Interviewer: The surface this nanobody covers on the fungal transcription factor Pcc1 consists of a largely hydrophobic strand, the loop after it and neighbouring helices.

The target sequence is: MAIDASQSDFPCSLVIHVPLLDQRLASIAMRALQVDAELSPLVRREFALVSPGAVNGQTIEGDDGFQDIHKTVLRTQYHATTNRMLRVAVNGFIESLGVVLQVVGELDEDILHSGS

The starting nanobody is: EVQLVESGGGLVQPGGSLTLSCAASGFTSSIFTTAWYRQAPGKKRELVAGIYIHGRTKYADSVKGRFTISRDNAKNSVYLQMNSLRAEDTAVYYCAAFKLTFVDNEKYDYWGQGTLVTVSS

The two are predicted to dock like this:
């Protein structure tokens, strides 16, 4: 019995890069978005923290040296059964991201310093 | 096509001030985040200050209280006011702009050529 590839059931994909400038903020945003358990069974997603693109033509240096302090980009990959489901997932992501950034920003000590 | 043009670098004495400017052009979609990075000789490029699309700012600890980032959306320009400059602020300063991307392999980070700031006694 061959198990037909489940990835052939999710042919539509895209990647969202959210550049957040701050590894701590990117990590908090990722954790907050991961808590959303209401993902449709017609959509799958994967999160990763990655470094910004290289200025000097280097594209991948994420595993050498002090990589954790430079992983400031939240990368979210979606796979969906249809392009319509993909658009729905992306719209939901953007809405959730806006809420997360508002809440985290209100609790971030760097933002609390802007009261002068 | 997409261009970031920095200006305002130069030689300044310790305790002095400079204002860096960055003008952005050629973007077809909204910039999500703008930032200043710097790179001293022999060191890795580091974030100095950033400003998010909603106006929130972020500063490196070493510059808090001395540097201020601001933005003029009508001019697509970002500014870095640098006060109380120290020798360790000597570096090439780069403007960077970041946008959200929704297409595989779309470039999301754009960088200027840099402007040199030298702080010497």
């Amino acid at each position: 019995m061959a198990i037909d590839a489940s990835q052939s059931d999710f042919p539509c994909s895209l990647v969202i890069h959210v550049p957040l400038l701050d590894q701590r903020l990117a990590s908090i945003a990722m954790r907050a978005l991961q808590v959303d358990a209401e993902l449709s069974p017609l959509v799958r997603r994967e999160f990763a923290l990655v470094s910004p693109g290289a200025v000097n033509g280097q594209t991948i240096e994420g595993d050498d040296g002090f990589q954790d302090i430079h992983k400031t980009v939240l990368r979210t990959q979606y796979h969906a059964t249809t392009n319509r489901m993909l658009r729905v997932a992306v719209n939901g992501f953007i809405e959730s991201l806006g809420v997360v950034l508002q809440v985290v920003g209100e609790l971030d000590e760097d933002i609390l310093h802007s009261g002068s | 096509e997409v261009q970031l043009v920095e200006s305002g670098g130069g030689l300044v004495q310790p305790g002095g001030s400079l204002t860096l400017s960055c003008a952005a052009s050629g973007f077809t979609s909204s910039i999500f985040t703008t930032a200043w990075y710097r790179q001293a000789p022999g060191k890795k490029r580091e974030l100095v200050a950033g400003i998010y699309i909603h106006g929130r700012t972020k500063y490196a600890d070493s510059v808090k209280g001395r540097f201020t980032i601001s933005r003029d959306n009508a001019k697509n320009s970002v500014y870095l006011q640098m006060n109380s400059l120290r020798a360790e602020d000597t570096a090439v300063y780069y403007c960077a702009a970041f946008k959200l991307t929704f297409v595989d392999n779309e470039k999301y980070d754009y960088w200027g050529q840099g402007t040199l700031v030298t702080v010497s006694s």

How should we read the mutants?

Designer: Every structure and verdict here comes from prediction rather than measurement. Each mutant is compared with the parent sequence, meaning the best design so far. Numbering is sequential along each chain, and residues are the nanobody's unless marked as the target's.

Interviewer: In CDR1, T33 hydrogen-bonds to the backbone of target P19 and rests against target L21. Should T33I be considered a gain-of-binding mutation?

Designer: No, it is predicted to lose binding. No reliable pose emerges, so the cause is uncertain. In this sequence, the extra bulk may not repay the lost hydroxyl.

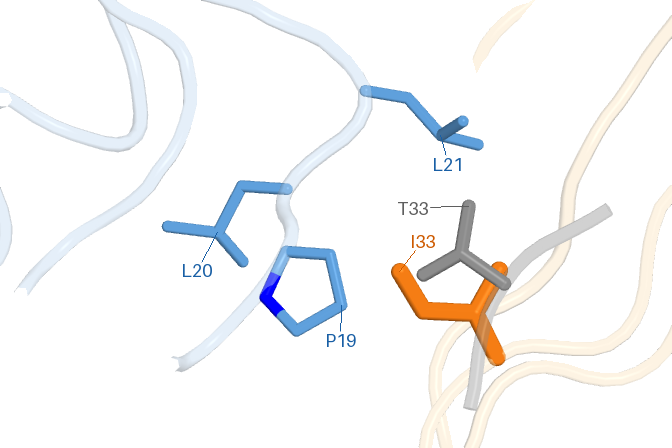
T33I beside target P19, L20 and L21, with the old side chain gray, the new one orange and target residues blue. The close-ups each come from a single predicted structure, whose polar contacts are dashed; the discussion ignores those that don't recur across predictions.

Interviewer: In CDR3, F98 touches target P19 and L21, and F102 touches target I16, V90 and I94. Is F98V/F102Y likely to gain or lose affinity?

Designer: It is expected to lose affinity, and its placement is uncertain. Valine offers less hydrophobic surface, while tyrosine brings a hydroxyl among nonpolar residues. Either could be responsible.

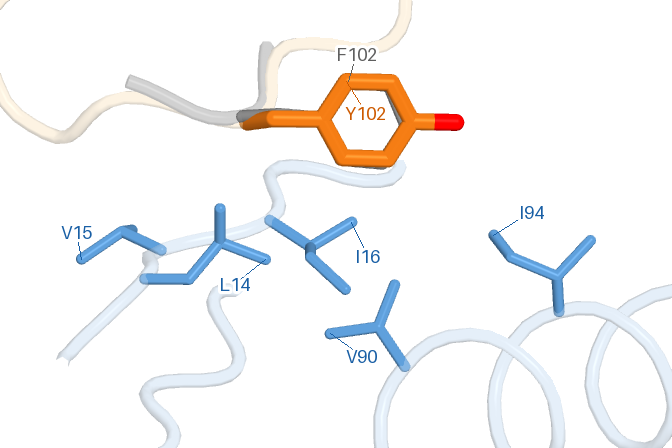
F102Y with target L14, V15, I16, V90 and I94.

Interviewer: Y108 in CDR3 lies against target H17 and V73. Does Y108L improve binding, or is it a liability?

Designer: It improves predicted binding and becomes the parent sequence. The pose shifts, and L108 nestles against target P19, V55 and V73, its backbone hydrogen-bonding to target N56. D104 gains a hydrogen bond to target H17, and D109 one to target N56. Meanwhile, F102 leaves target V90 and I94, and framework W111 leaves target V55. The smaller leucine probably lets the loop settle more favorably.

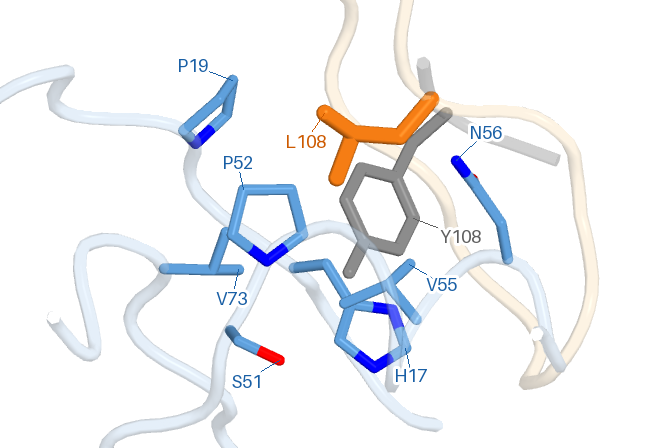
Y108L among target H17, P19, V55, N56 and V73.

Interviewer: F102 now leans on target I16. Is F102L a better, worse or equivalent binder?

Designer: A worse binder, as modelled. Leucine touches both target L14 and I16, so the contacts alone don't explain it. The broad aromatic ring may cover this strand better.

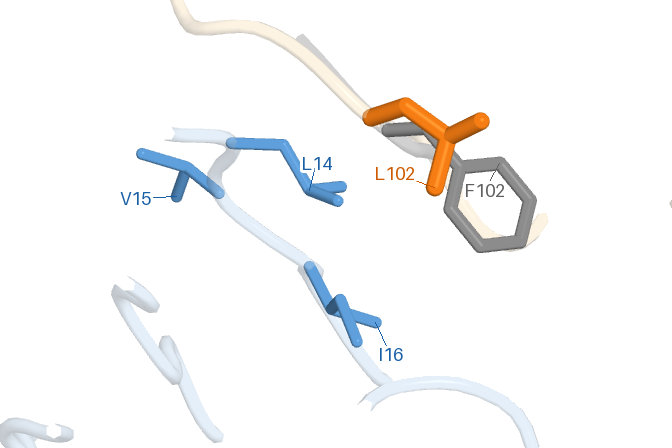
F102L alongside target L14, V15 and I16.

Interviewer: T101 in CDR3 hydrogen-bonds to target H17, both backbone to backbone and through its side chain. Does T101I count as a gain in binding?

Designer: No, the predicted loss is large, with no dependable pose. Isoleucine keeps threonine's branching but lacks its hydroxyl, which probably helps secure the loop against the histidine.

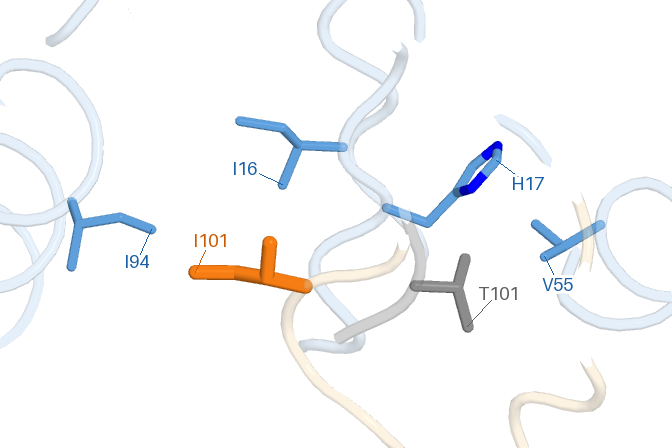
T101I laid onto the parent's pose, with target I16, H17, V55 and I94.

Interviewer: F102L/L108Y changes the contact with target I16 and replaces the leucine against target P19, V55 and V73. Which way is affinity likely to go?

Designer: Sharply down in the prediction, and no clear pose forms. This is a larger drop than with F102L alone, again suggesting that tyrosine fits position 108 less well than leucine.

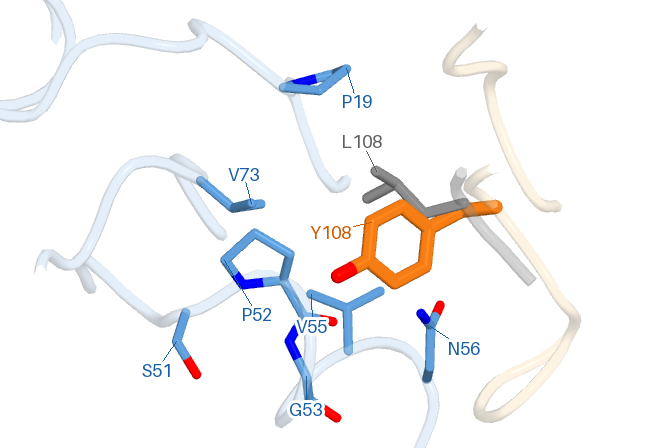
L108Y overlaid on the parent's pose, near target P19, V55, N56 and V73.

Interviewer: F98 sits on target P19 and L21, and nearby L100 on target V18. Is F98Y/L100Q an improvement or a liability?

Designer: It's a severe predicted liability, without a trustworthy pose. Both mutations bring polar groups to a hydrophobic patch, where they may shed water without finding partners. Their effects can't be separated.

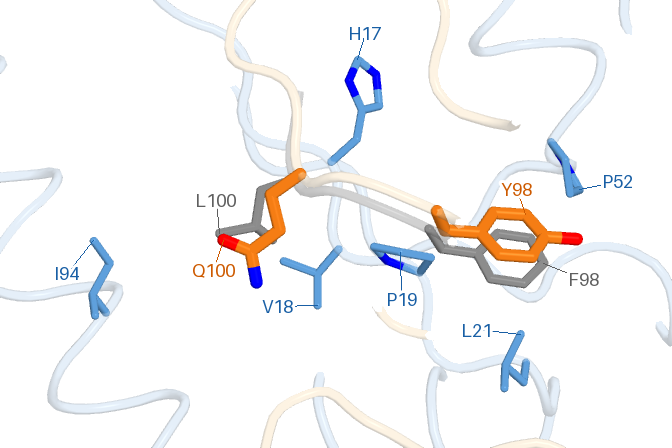
F98Y/L100Q with target H17, V18, P19 and L21.

Interviewer: H54 in CDR2 touches target G98, and T101 bonds to target H17. How does H54N/T101I rate: better, worse or equivalent?

Designer: Worse, by prediction. N54 only grazes target L101 and Q102. I101 lies against target H17 and keeps the backbone bond, and V103 gains a backbone bond to target V15, but D104 loses its hydrogen bond to target H17. Weaker polar contact with that histidine is a plausible cause. The drop is milder than with T101I alone, so N54 may compensate somewhat.

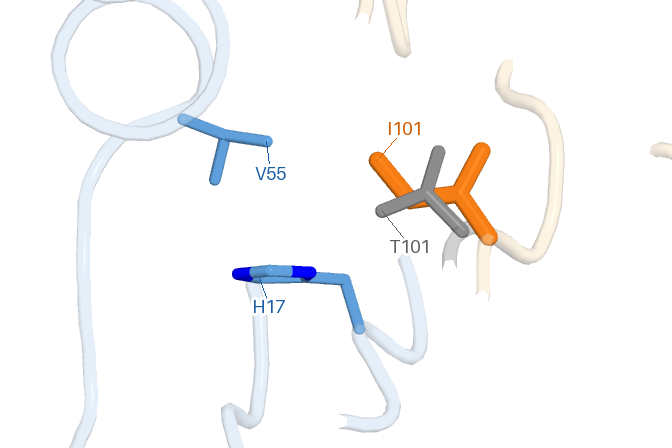
T101I next to target H17 and V55.

Interviewer: E106 in CDR3 just brushes target V55 and N56. Should E106Y be considered a gain-of-binding mutation?

Designer: No, computed binding falls steeply. Tyrosine brushes the same residues, so the contacts offer no explanation. Lost charge or altered loop shape might matter.

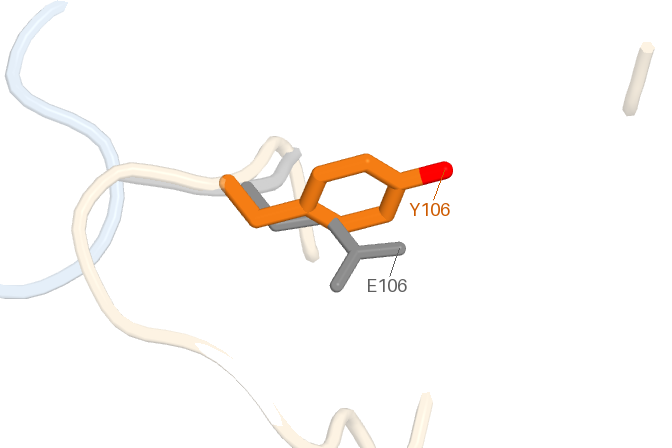
E106Y, with no target residue close enough to draw.

Interviewer: L100N replaces the leucine resting on target V18. Is it likely to gain or lose affinity?

Designer: It is expected to lose a great deal, and the nanobody can't be placed reliably. Asparagine is close to leucine in size but polar, which suggests that this spot needs a hydrophobic side chain.

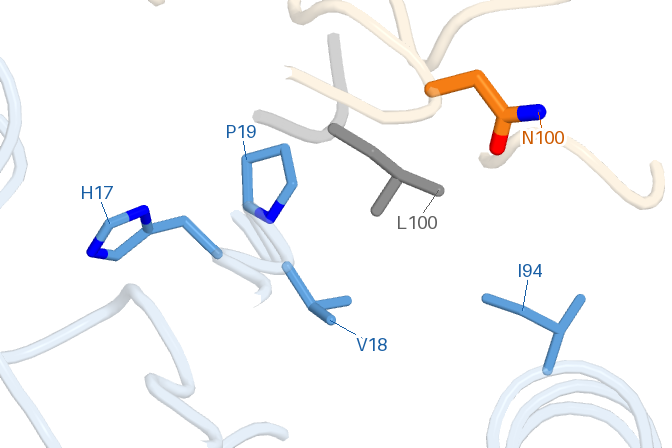
L100N laid onto the parent's pose, with target H17, V18, P19 and I94.

Interviewer: Y52 in CDR2 covers target L20, L21 and L25. T101 bonds to target H17, and N105 in CDR3 pairs backbones with target V55. Does Y52R/T101V/N105Q help or hurt?

Designer: It hurts predicted binding badly, leaving no credible pose. Arginine puts a charge among leucines, and valine removes threonine's hydroxyl. Both are plausible costs, but no single mutation can be blamed.

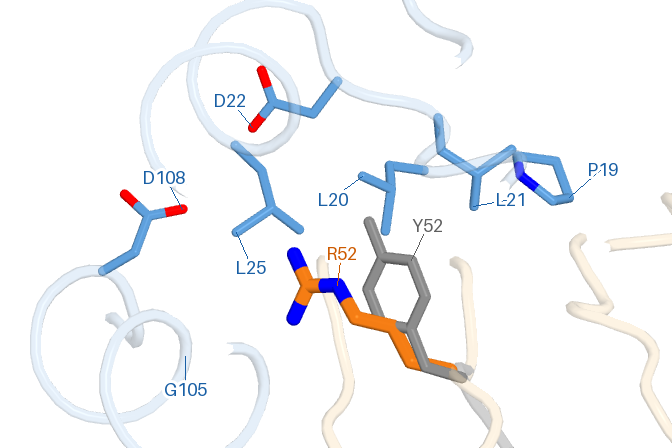
Y52R overlaid on the parent's pose, near target L20, L21, D22 and L25.

Interviewer: In CDR3, V103 skims target V15 and H17, D104 hydrogen-bonds to target H17 and forms a salt bridge with target R75, and L108 contacts target P19, V55, N56 and V73. Is V103Y/D104M/L108P better, worse or equivalent?

Designer: A far worse binder in the prediction, with no settled pose. Methionine can't form the salt bridge, and proline restricts the backbone and lacks an amide hydrogen. Any of the three mutations may contribute.

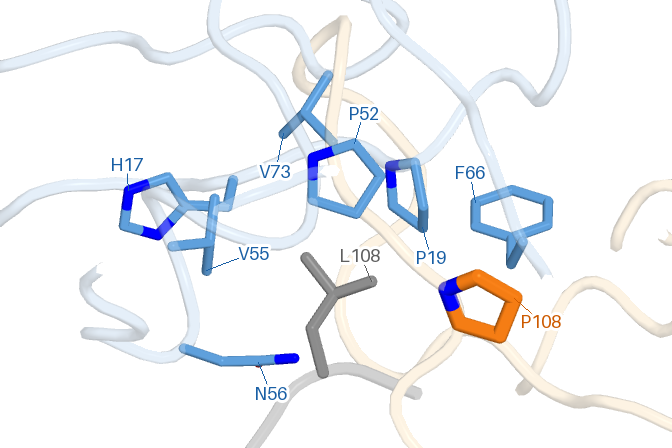
L108P laid onto the parent's pose, among target P19, V55, N56 and V73.

Interviewer: F102S replaces the ring against target I16. Does it gain binding?

Designer: No, it shows a large computed loss and an unresolved pose. Small, polar serine fares worse than leucine, so both size and hydrophobicity probably count here.

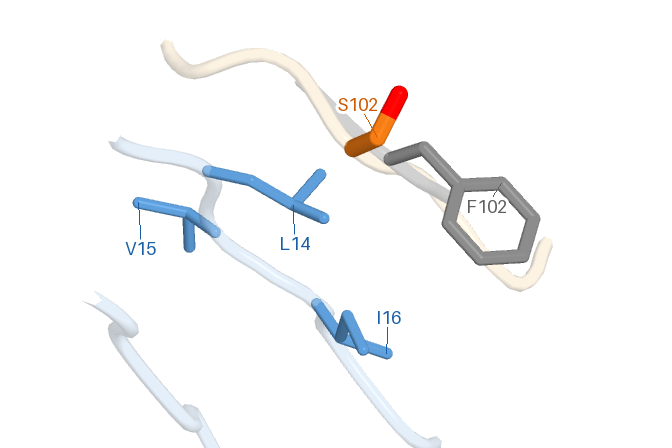
F102S beside target L14, V15 and I16.

Interviewer: T33 bonds to target P19 and touches target L21, while R56 in CDR2 lies along target Q102 and E106. Is T33V/R56T likely to gain or lose affinity?

Designer: It is predicted to gain affinity and becomes the parent sequence, retaining L108. V33 gives up the hydrogen bond but stays on target L21, and T56 meets target G105. Valine may suit the leucine, and a short threonine may fit where glycine leaves room on the helix. Neither mutation can take sole credit.

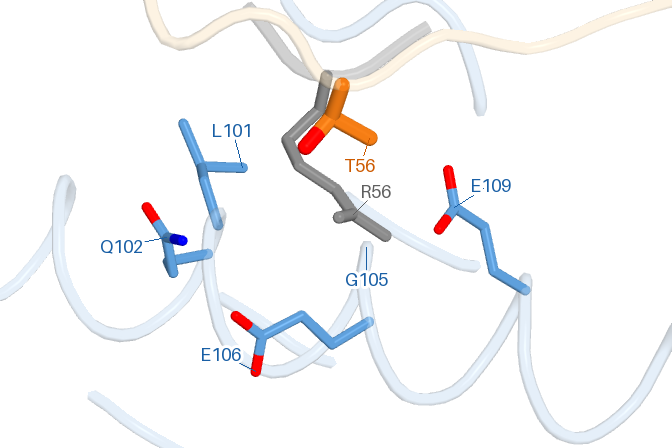
R56T with target L101, Q102, G105, E106 and E109.

Interviewer: In this parent, D104 forms a salt bridge with target R75. Does D104L improve binding, or is it a liability?

Designer: It's a predicted liability. Leucine finds no lasting contact, N105 loses its backbone bond to target V55, and L108 leaves target V73. The charge pair may help position this stretch of CDR3.

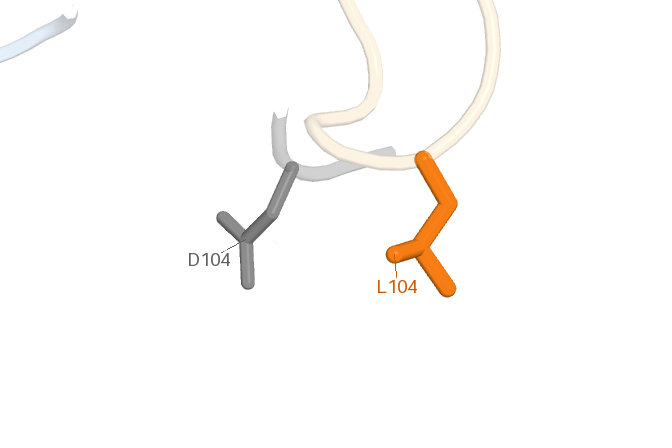
D104L, with the parent laid onto the new pose and no target residue close enough to draw.

Interviewer: V33 touches target L21, H54 now meets target L101, and V103 skims target V15 and H17. Is V33I/H54N/V103T better, worse or equivalent?

Designer: A better binder, as modelled, and all three mutations are kept. I33 spans target P19, L20 and L21, N54 stays on target L101, and T103 remains peripheral. K58 gains contact with target L25 as Y52 loses it, and F98 leaves target L21. Isoleucine's wider reach may help, though its contribution isn't isolated. Since it scores worse than threonine in the starting sequence, its value may depend on the other residues.

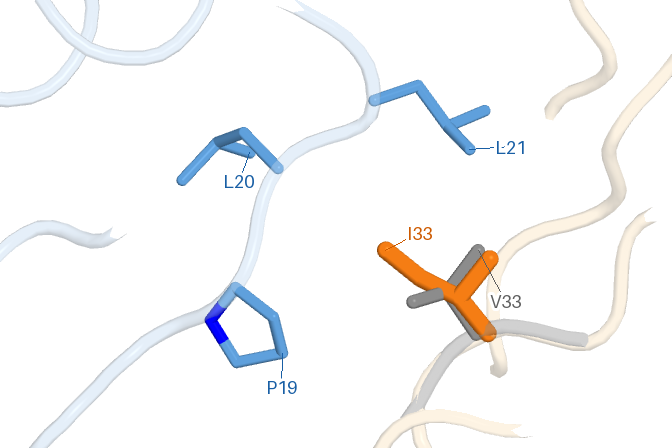
V33I against target P19, L20 and L21.

Interviewer: Which design ranks best overall?

Designer: The one carrying T33I/H54N/R56T/V103T/Y108L, which ranks far above the start and has a confidently predicted interface.

Its sequence is: EVQLVESGGGLVQPGGSLTLSCAASGFTSSIFITAWYRQAPGKKRELVAGIYINGTTKYADSVKGRFTISRDNAKNSVYLQMNSLRAEDTAVYYCAAFKLTFTDNEKLDYWGQGTLVTVSS

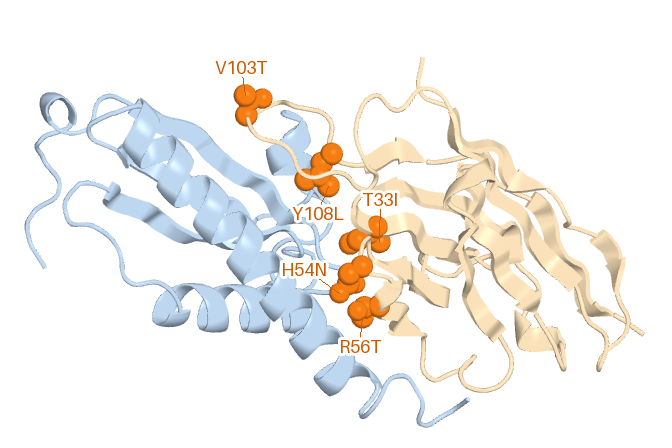
The whole final complex, with the target pale blue, the nanobody pale orange and side chains that differ from the start as orange spheres.

Interviewer: What does this target want from a binder?

Designer: The predictions favor hydrophobic cover along its strand and loop: aromatic F102 on target I16, L100 on target V18, F32 and F98 on target P19, and I33 and Y52 on target L20 and L21. They prefer leucine to tyrosine at 108, and accommodate compact N54 and T56 against the helix.

They also favor polar anchors: T101's hydroxyl at target H17 and D104's negative charge at target R75. In the final model, K58 adds salt bridges to target D22 and D108. The predictions argue against polar replacements at 100 or 102, nonpolar ones at 101 or 104, and assuming that a residue with little contact, such as E106, is free to change.